Engineer: The target is a DNA-formamidopyrimidine glycosylase family protein from Chitinophagaceae.

Target sequence: MPEGPSIIILKELLLPFKNRKVMAASGYAKIDIKNLLNKKITDIKSWGKHTLICFNGFTIRIHLMMFGSYRINEEKEKANPTLRLEFSKGERINFYTCAVKILEEPLDDI

Starting minibinder: MEEIEQELREVLEQAHNKKDLLKFLDEVYKKFAKNPEKKEFFKELIEKLYNSWKEFYEEEDEGDDDNFRIEVFKEILKKVNQ

Co-folded model of the target and the binder:
């Protein structure tokens, strides 16, 4: 399973979206998608086989799994995105057949 | 065996709820189950999917509803193992 290089490539492709604001979000992932609106990406990281899209106060954790894929500024025909993030000027990131979860920061903000 | 992988990929990309995924995976299974080698390869792929998705979501198993894929993969594996 040559997953390591694929994760590095995805991180590199996502880096241009650092400091960009999410203008719209959609998809079938069971996360609070509405909470992504107007949030700015603060960092893009990789962790093992995971890709992390970091925001202030939370992080989207993404794993491509066996059959996952992504498209940047492009859509897959006949596929429904697990998560779709849209940005200014029509730019967008589409994830397909990925596992997606929100990680909240482990802060005791009481 | 590339045929089975491609059909699974398409099903997973198109189905976004439990009902559709179960239906589509069952159709793929029925298509290949008559050939013992293809049936075994299908089983192996579903087992890998089940284990990887279960591991991802069980790391923090709180608040999130069950990932529908985990339930479907489990159901399909029961059928394959009959």
């Amino acid at each position: 399973m040559p997953e390591g290089p694929s994760i590095i490539i995805l991180k590199e492709l996502l880096l241009p979206f650092k400091n960009r604001k999410v203008m719209a979000a959609s998809g079938y992932a069971k996360i609070d998608i509405k909470n992504l609106l107007n949030k700015k990406i603060t960092d893009i990281k990789s962790w093992g086989k995971h890709t992390l899209i970091c925001f202030n106060g939370f992080t989207i954790r993404i794993h491509l799994m066996m059959f996952g894929s992504y498209r940047i500024n492009e859509e897959k025909e006949k596929a429904n995105p697990t998560l779709r993030l849209e940005f200014s000027k029509g730019e967008r990131i589409n994830f397909y057949t990925c596992a997606v979860k929100i990680l909240e920061e482990p802060l005791d903000d009481i | 065996m590339e045929e089975i992988e491609q059909e699974l990929r398409e099903v997973l990309e198109q189905a976004h709820n439990k009902k559709d995924l179960l239906k589509f995976l069952d159709e793929v299974y029925k298509k290949f189950a008559k050939n013992p080698e293809k049936k075994e390869f299908f089983k192996e792929l579903i087992e890998k999917l089940y284990n990887s998705w279960k591991e991802f979501y069980e790391e923090e198993d709180e608040g999130d509803d069950d990932n529908f894929r985990i339930e479907v993969f489990k159901e399909i594996l029961k059928k394959v193992n009959q």

Analyst: All structures and binding effects here are computed predictions, not measurements.

Engineer: Round 1 changes binder Glu13 to Val and Glu59 to Tyr. These glutamates form salt bridges with target Lys76 and Arg61, respectively. What happens?

Analyst: The pair is predicted to be severely damaging, and no reliable binding arrangement emerges. Losing both charge pairs may be responsible, but their effects cannot be separated.

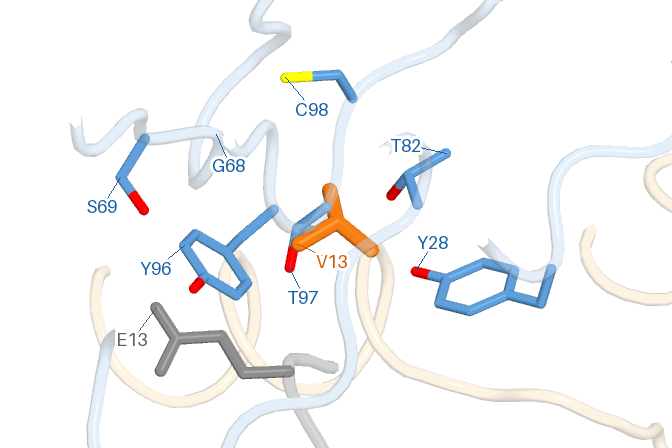
Glu13 to Val is overlaid on the earlier pose near target Ser69 and Tyr96, with the old side chain gray, the new orange and target residues blue. Here and below, any dashes link polar atoms that lie close in one sampled model; only those that persist from model to model count as bonds in the text.

Engineer: Round 2 tries Leu49 to Ser in the binder's third helix, where leucine rests against target Met66 and Phe67.

Analyst: It ranks higher and becomes the parent sequence. Serine only grazes those residues. Elsewhere, binder Glu13 gains a hydrogen bond to target Ser69, while contacts from binder Gln14 to target Asn80 and binder His16 to target Tyr28 disappear. A smaller side chain may let the binder settle differently.

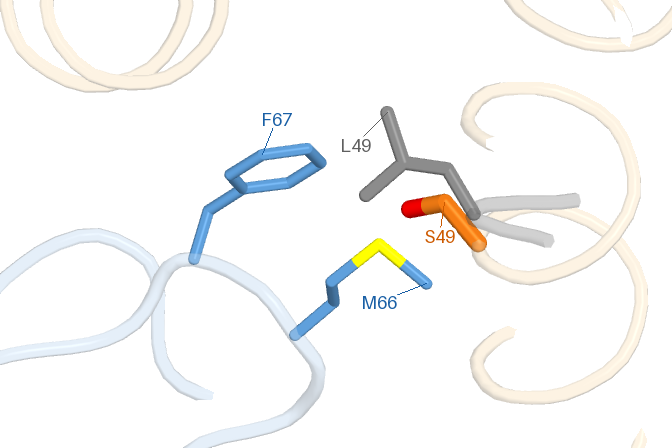
Leu49 to Ser is shown beside target Met66 and Phe67.

Engineer: Round 3 combines Glu13 to Val with Asp66 to Glu. Binder Glu13 bonds with target Ser69, Lys76 and Asn80; Asp66, in a binder loop, skims target Tyr28 and Lys30.

Analyst: Predicted affinity is lower. Valine keeps the backbone hydrogen bond to target Asn80 and meets Ala79 and Tyr96, but loses the Ser69 and Lys76 bonds. Binder Glu66 hardly reaches the target. The lost polar bonds are a plausible cause, though neither substitution is isolated.

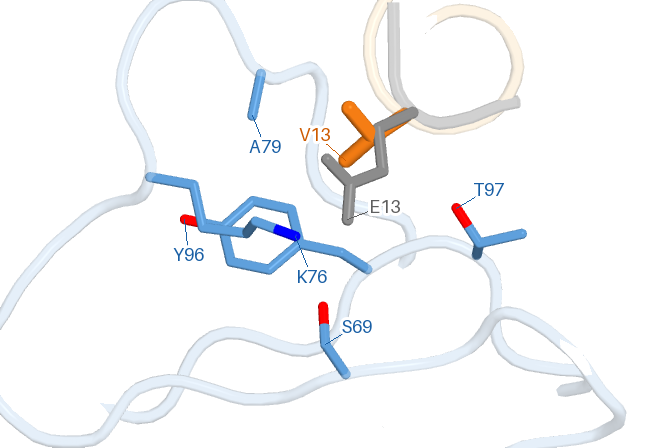
Glu13 to Val appears among target Ser69, Lys76, Ala79 and Tyr96.

Engineer: What about Trp53 to Phe in round 4? This third-helix tryptophan lies against target Met65, Thr97, Cys98 and Ala99.

Analyst: It is predicted to be neutral and is not kept. Phenylalanine retains all but Thr97, while binder Phe56 picks up target Met65 and binder Glu60 meets target Lys101. A smaller aromatic ring apparently covers enough of this patch.

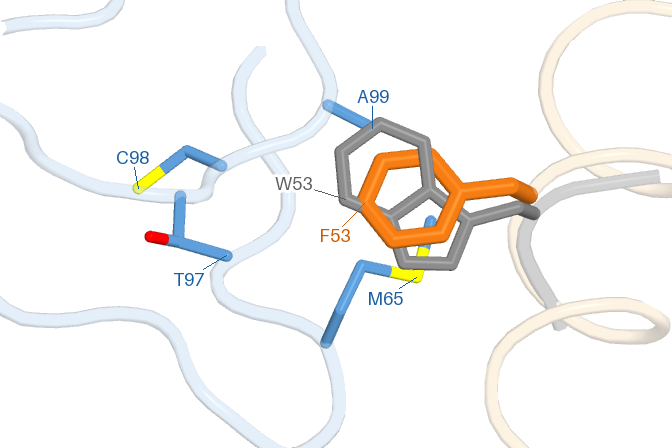
Trp53 to Phe faces target Met65, Thr97, Cys98 and Ala99.

Engineer: Round 5 is Leu45 to Met, at a third-helix position touching target Met66 and Phe67.

Analyst: The ranking is about the same, so leucine stays. Methionine contacts only target Met66, and its similar hydrophobic character may make the exchange easy to accommodate.

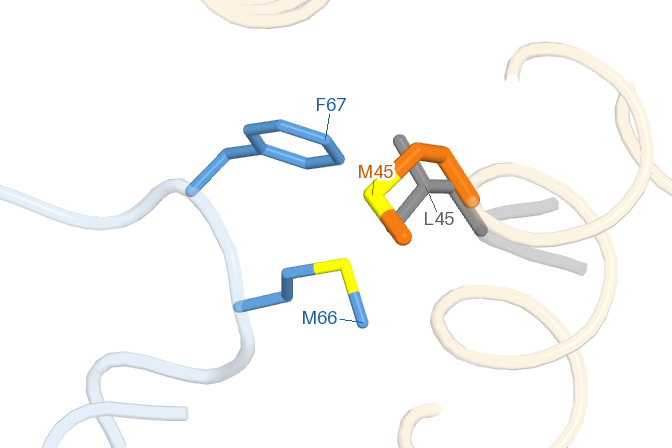
Leu45 to Met is drawn with target Met66 and Phe67.

Engineer: Round 6 makes Asp66 to Ile, where the binder brushes target Tyr28 and Lys30. Does that matter?

Analyst: Predicted affinity is essentially unchanged, and the parent sequence stands. Isoleucine only skims target Lys30. This position seems peripheral, which points suspicion toward binder Val13 in round 3.

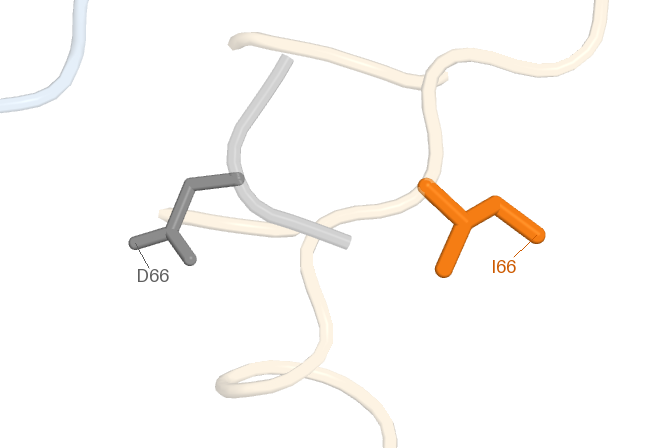
Asp66 to Ile is shown with the old binder overlaid on the new pose and no target residue close enough to draw.

Engineer: Round 7 pairs Leu8 to Ile with Asn17 to Thr. Leu8, in the binder's first helix, touches target Phe67; Asn17, in a binder loop, has no lasting contact.

Analyst: The pair is predicted to be tolerated, without a gain, and is set aside. Isoleucine still meets target Phe67 and threonine stays free, although binder Glu59 loses its salt bridge. Similar size and hydrophobicity probably preserve the packing.

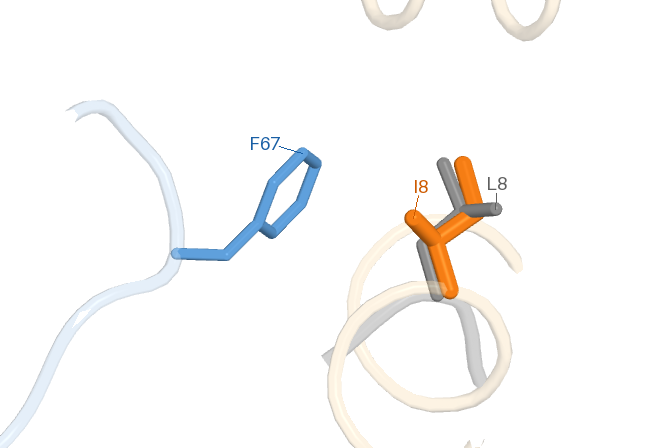
Leu8 to Ile sits next to target Phe67.

Engineer: Round 8 tests Tyr57 to Val. This third-helix tyrosine contacts target Ala99 and hydrogen-bonds to the backbone of target Val100.

Analyst: The modelled interface deteriorates. Valine makes no steady contact, and target Arg61 loses its packing with binder Phe56 and its salt bridge with binder Glu59. New contacts with target Tyr96 and Phe67 do not compensate. Tyrosine's reach and hydroxyl likely secure this end of the helix.

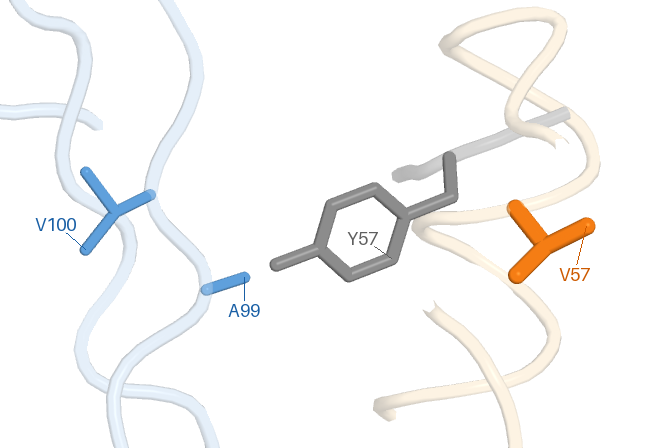
Tyr57 to Val is shown opposite target Ala99 and Val100.

Engineer: Round 9 brings Leu8 to Trp and Arg9 to Met. Both original residues lean on target Phe67.

Analyst: The variant ranks far lower and cannot be placed on the target with confidence. Tryptophan may crowd the site, or arginine's charge may be missed; the two are not distinguished.

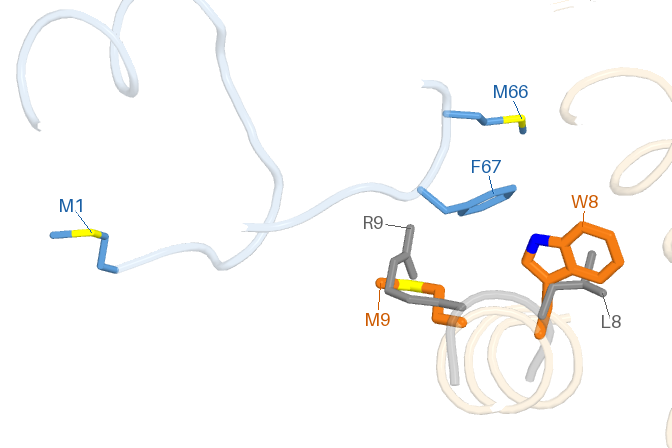
Leu8 to Trp and Arg9 to Met appear with target Met1, Met66 and Phe67.

Engineer: Round 10 alters two binder loop positions, His16 to Arg and Glu59 to Trp. Histidine touches target Asn80, and glutamate pairs with target Arg61.

Analyst: Together they are predicted to be neutral, and neither is retained. Tryptophan finds no stable partner, while binder Arg16 and Gln14 gain hydrogen bonds to target Asn80. Either the salt bridge is dispensable or these bonds offset its loss.

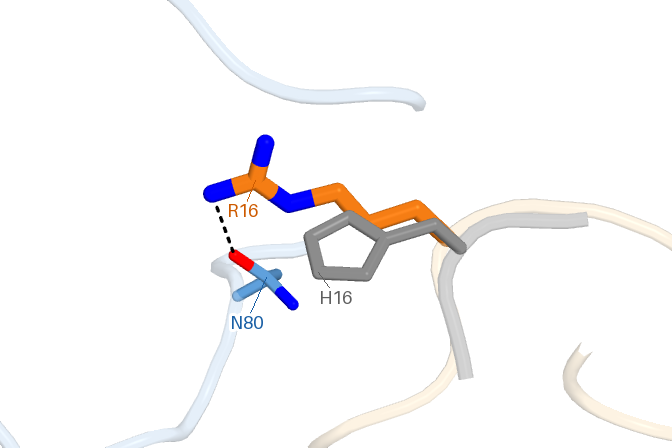
His16 to Arg is drawn beside target Asn80.

Engineer: Round 11 puts a charge beside target Met66 and Phe67, both touched by the old leucine, with Leu45 to Arg.

Analyst: It ranks about level with the parent sequence, which stays. Arginine contacts target Met66, perhaps through its aliphatic stem. Binder Asp66 gains a hydrogen bond to the target Lys30 backbone, and binder Glu59 loses its salt bridge. Position 45 seems permissive.

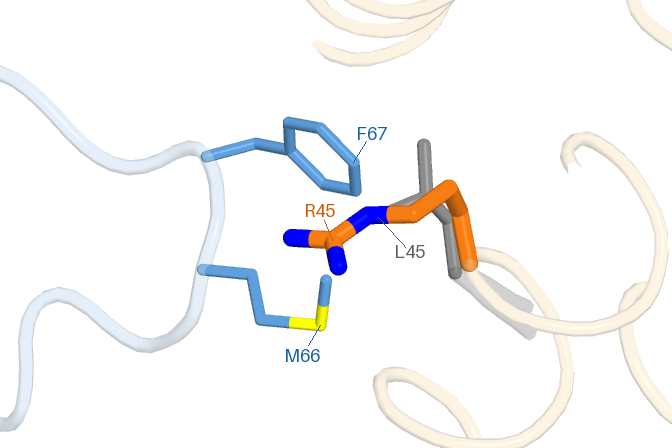
Leu45 to Arg appears alongside target Met66 and Phe67.

Engineer: Round 12 joins Leu12 to Ser with Glu60 to Met. Binder Leu12 sits against target Phe67 and Thr97, while binder Glu60 scarcely reaches target Lys101.

Analyst: This is predicted to be deleterious. Serine adds a backbone hydrogen bond to target Thr97 but gives up Phe67. Methionine reaches target Arg61, Lys101 and Leu103, yet binder Tyr57 loses its contacts and binder Arg69 its packing against target Tyr28. Either substitution could be to blame.

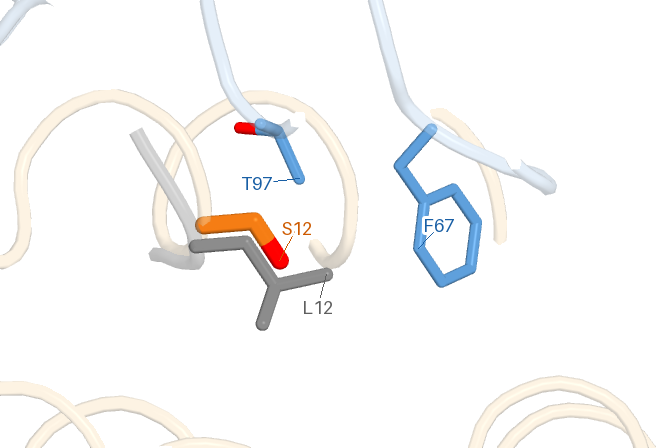
Leu12 to Ser is shown with target Phe67 and Thr97.

Engineer: How about Glu13 to Thr plus Tyr57 to Lys in round 13? The glutamate engages target Ser69, Lys76 and Asn80; the tyrosine, target Ala99 and Val100.

Analyst: Predicted affinity is much lower, with no dependable model of the complex. Two separate anchors are probably weakened at once, consistent with rounds 3 and 8.

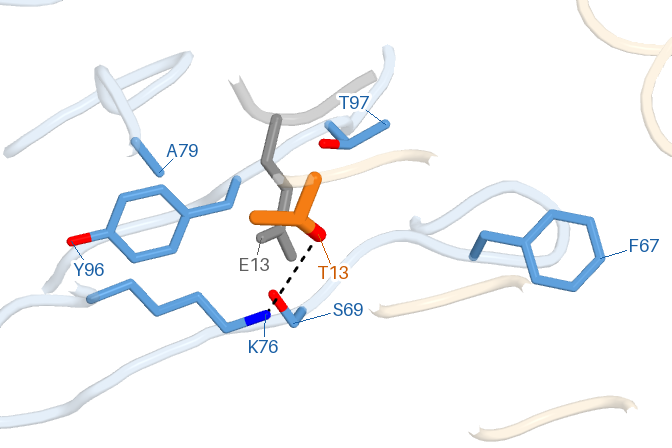
Glu13 to Thr is drawn near target Ser69, Lys76, Ala79 and Tyr96.

Engineer: Round 14 makes His16 to Ser and Lys19 to Glu. The histidine touches target Asn80; the lysine, in the binder's second helix, has no persistent target contact.

Analyst: The pair is predicted to be beneficial and joins the parent sequence. Serine touches target Tyr28 and Asn80, and binder Phe68 also reaches Tyr28. Binder Leu12 and Gln14 gain backbone hydrogen bonds to target Thr97 and Asn80, respectively, although binder Leu45 leaves target Met66. Serine may allow a closer fit, and glutamate may suit the lysine-rich target surface, but neither earns sole credit.

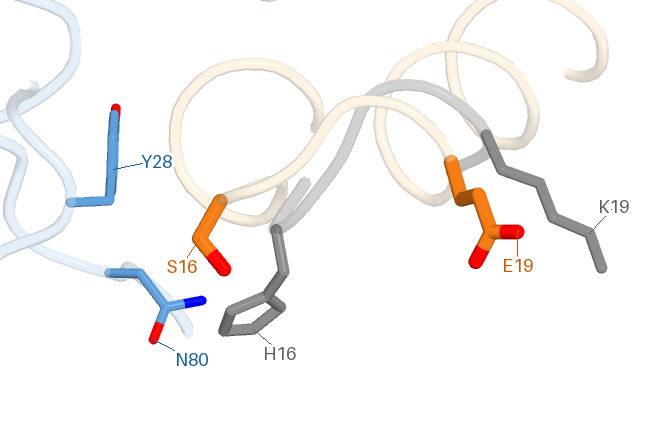
His16 to Ser and Lys19 to Glu appear with target Tyr28 and Asn80.

Engineer: Round 15 tries Arg9 to Ser and Gln14 to Arg. Binder Arg9 rests on target Phe67, and binder Gln14 bonds through its backbone to target Asn80.

Analyst: The ranking hardly moves, and both are left out. Serine only brushes target Phe67, and binder Leu12 loses its hydrogen bond. Binder Arg14 keeps the bond to target Asn80, presumably because a backbone bond needs no particular side chain.

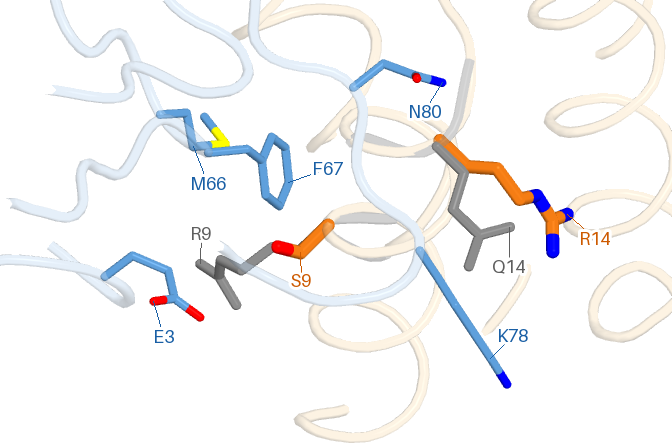
Arg9 to Ser and Gln14 to Arg are shown near target Phe67, Lys78 and Asn80.

Engineer: Round 16 repeats Trp53 to Phe on the newer parent sequence, where tryptophan still covers target Met65, Thr97, Cys98 and Ala99.

Analyst: Again it is predicted to be neutral, and tryptophan remains. Phenylalanine keeps only target Met65 and Ala99. New contacts from binder Leu45, Phe56 and Arg69 to target Met66, Met65 and Cys98, respectively, may make up the difference.

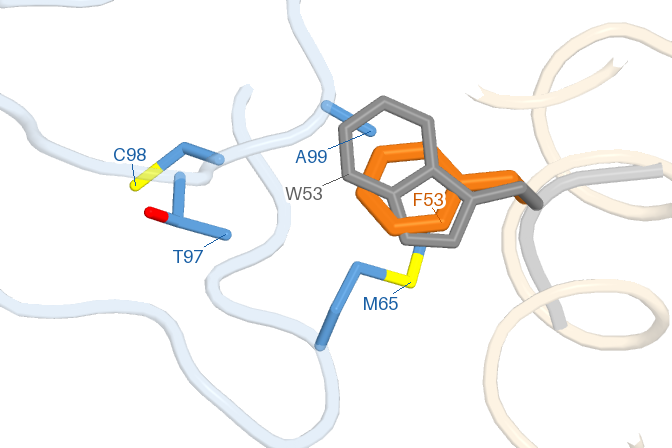
Trp53 to Phe is drawn against target Met65, Thr97, Cys98 and Ala99.

Engineer: Round 17 combines Leu45 to Met with Ser52 to Glu in the third helix. The leucine now touches target Phe67, and the serine grazes target Met65.

Analyst: The modelled interface improves, and both are carried forward. Methionine spans target Met66 and Phe67. Glutamate lies along target Met65 and Met66 and hydrogen-bonds to the latter's backbone. Its added reach is a plausible explanation, since methionine alone is neutral in round 5, but that involves a different parent sequence.

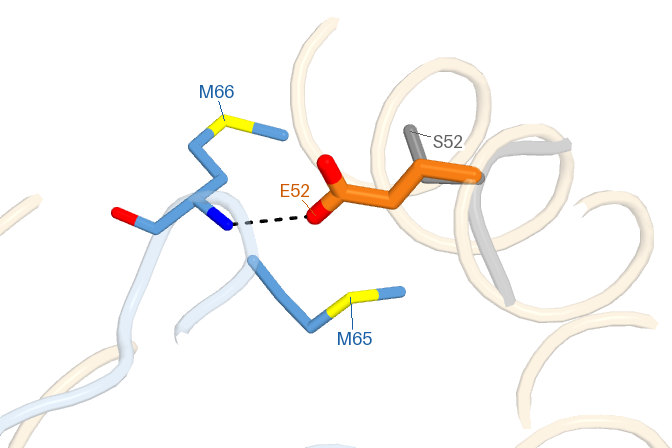
Ser52 to Glu appears beside target Met65 and Met66.

Engineer: Which design is best overall?

Analyst: The one from round 17, which ranks far higher than the start and has a confidently predicted interface. It carries His16 to Ser, Lys19 to Glu, Leu45 to Met, Leu49 to Ser and Ser52 to Glu.

Final sequence: MEEIEQELREVLEQASNKEDLLKFLDEVYKKFAKNPEKKEFFKEMIEKSYNEWKEFYEEEDEGDDDNFRIEVFKEILKKVNQ

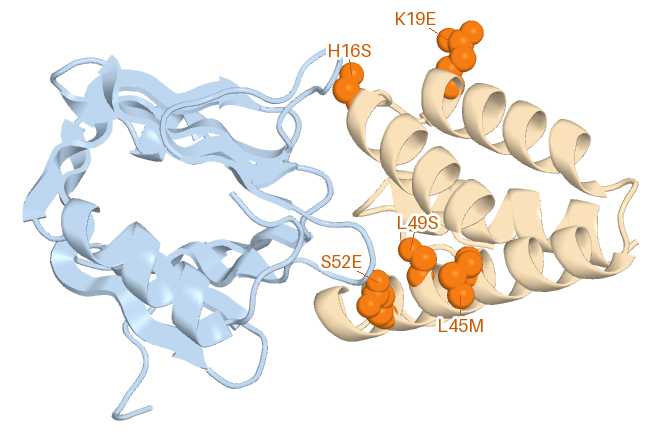
The final complex shows the target in pale blue and the binder in pale orange, with side chains that differ from the start as orange spheres.

Engineer: What does this target want from a binder?

Analyst: The predictions favor moderately sized hydrophobic side chains at binder positions 8, 12 and 45 around target Met66 and Phe67, with a small serine at 49. Along the target's strands they favor aromatics: binder Trp53 or Phe53, Phe56, and Tyr57 with its bond to the target Val100 backbone.

They also favor binder Glu13 facing target Ser69 and Lys76 and, as pairs, binder Ser16 with Glu19 and Met45 with Glu52. Binder positions 14 and 66 look permissive. The predictions argue against shortening binder Tyr57 and, from paired substitutions only, against removing the carboxylate at 13, shrinking 12 or adding bulk at 8.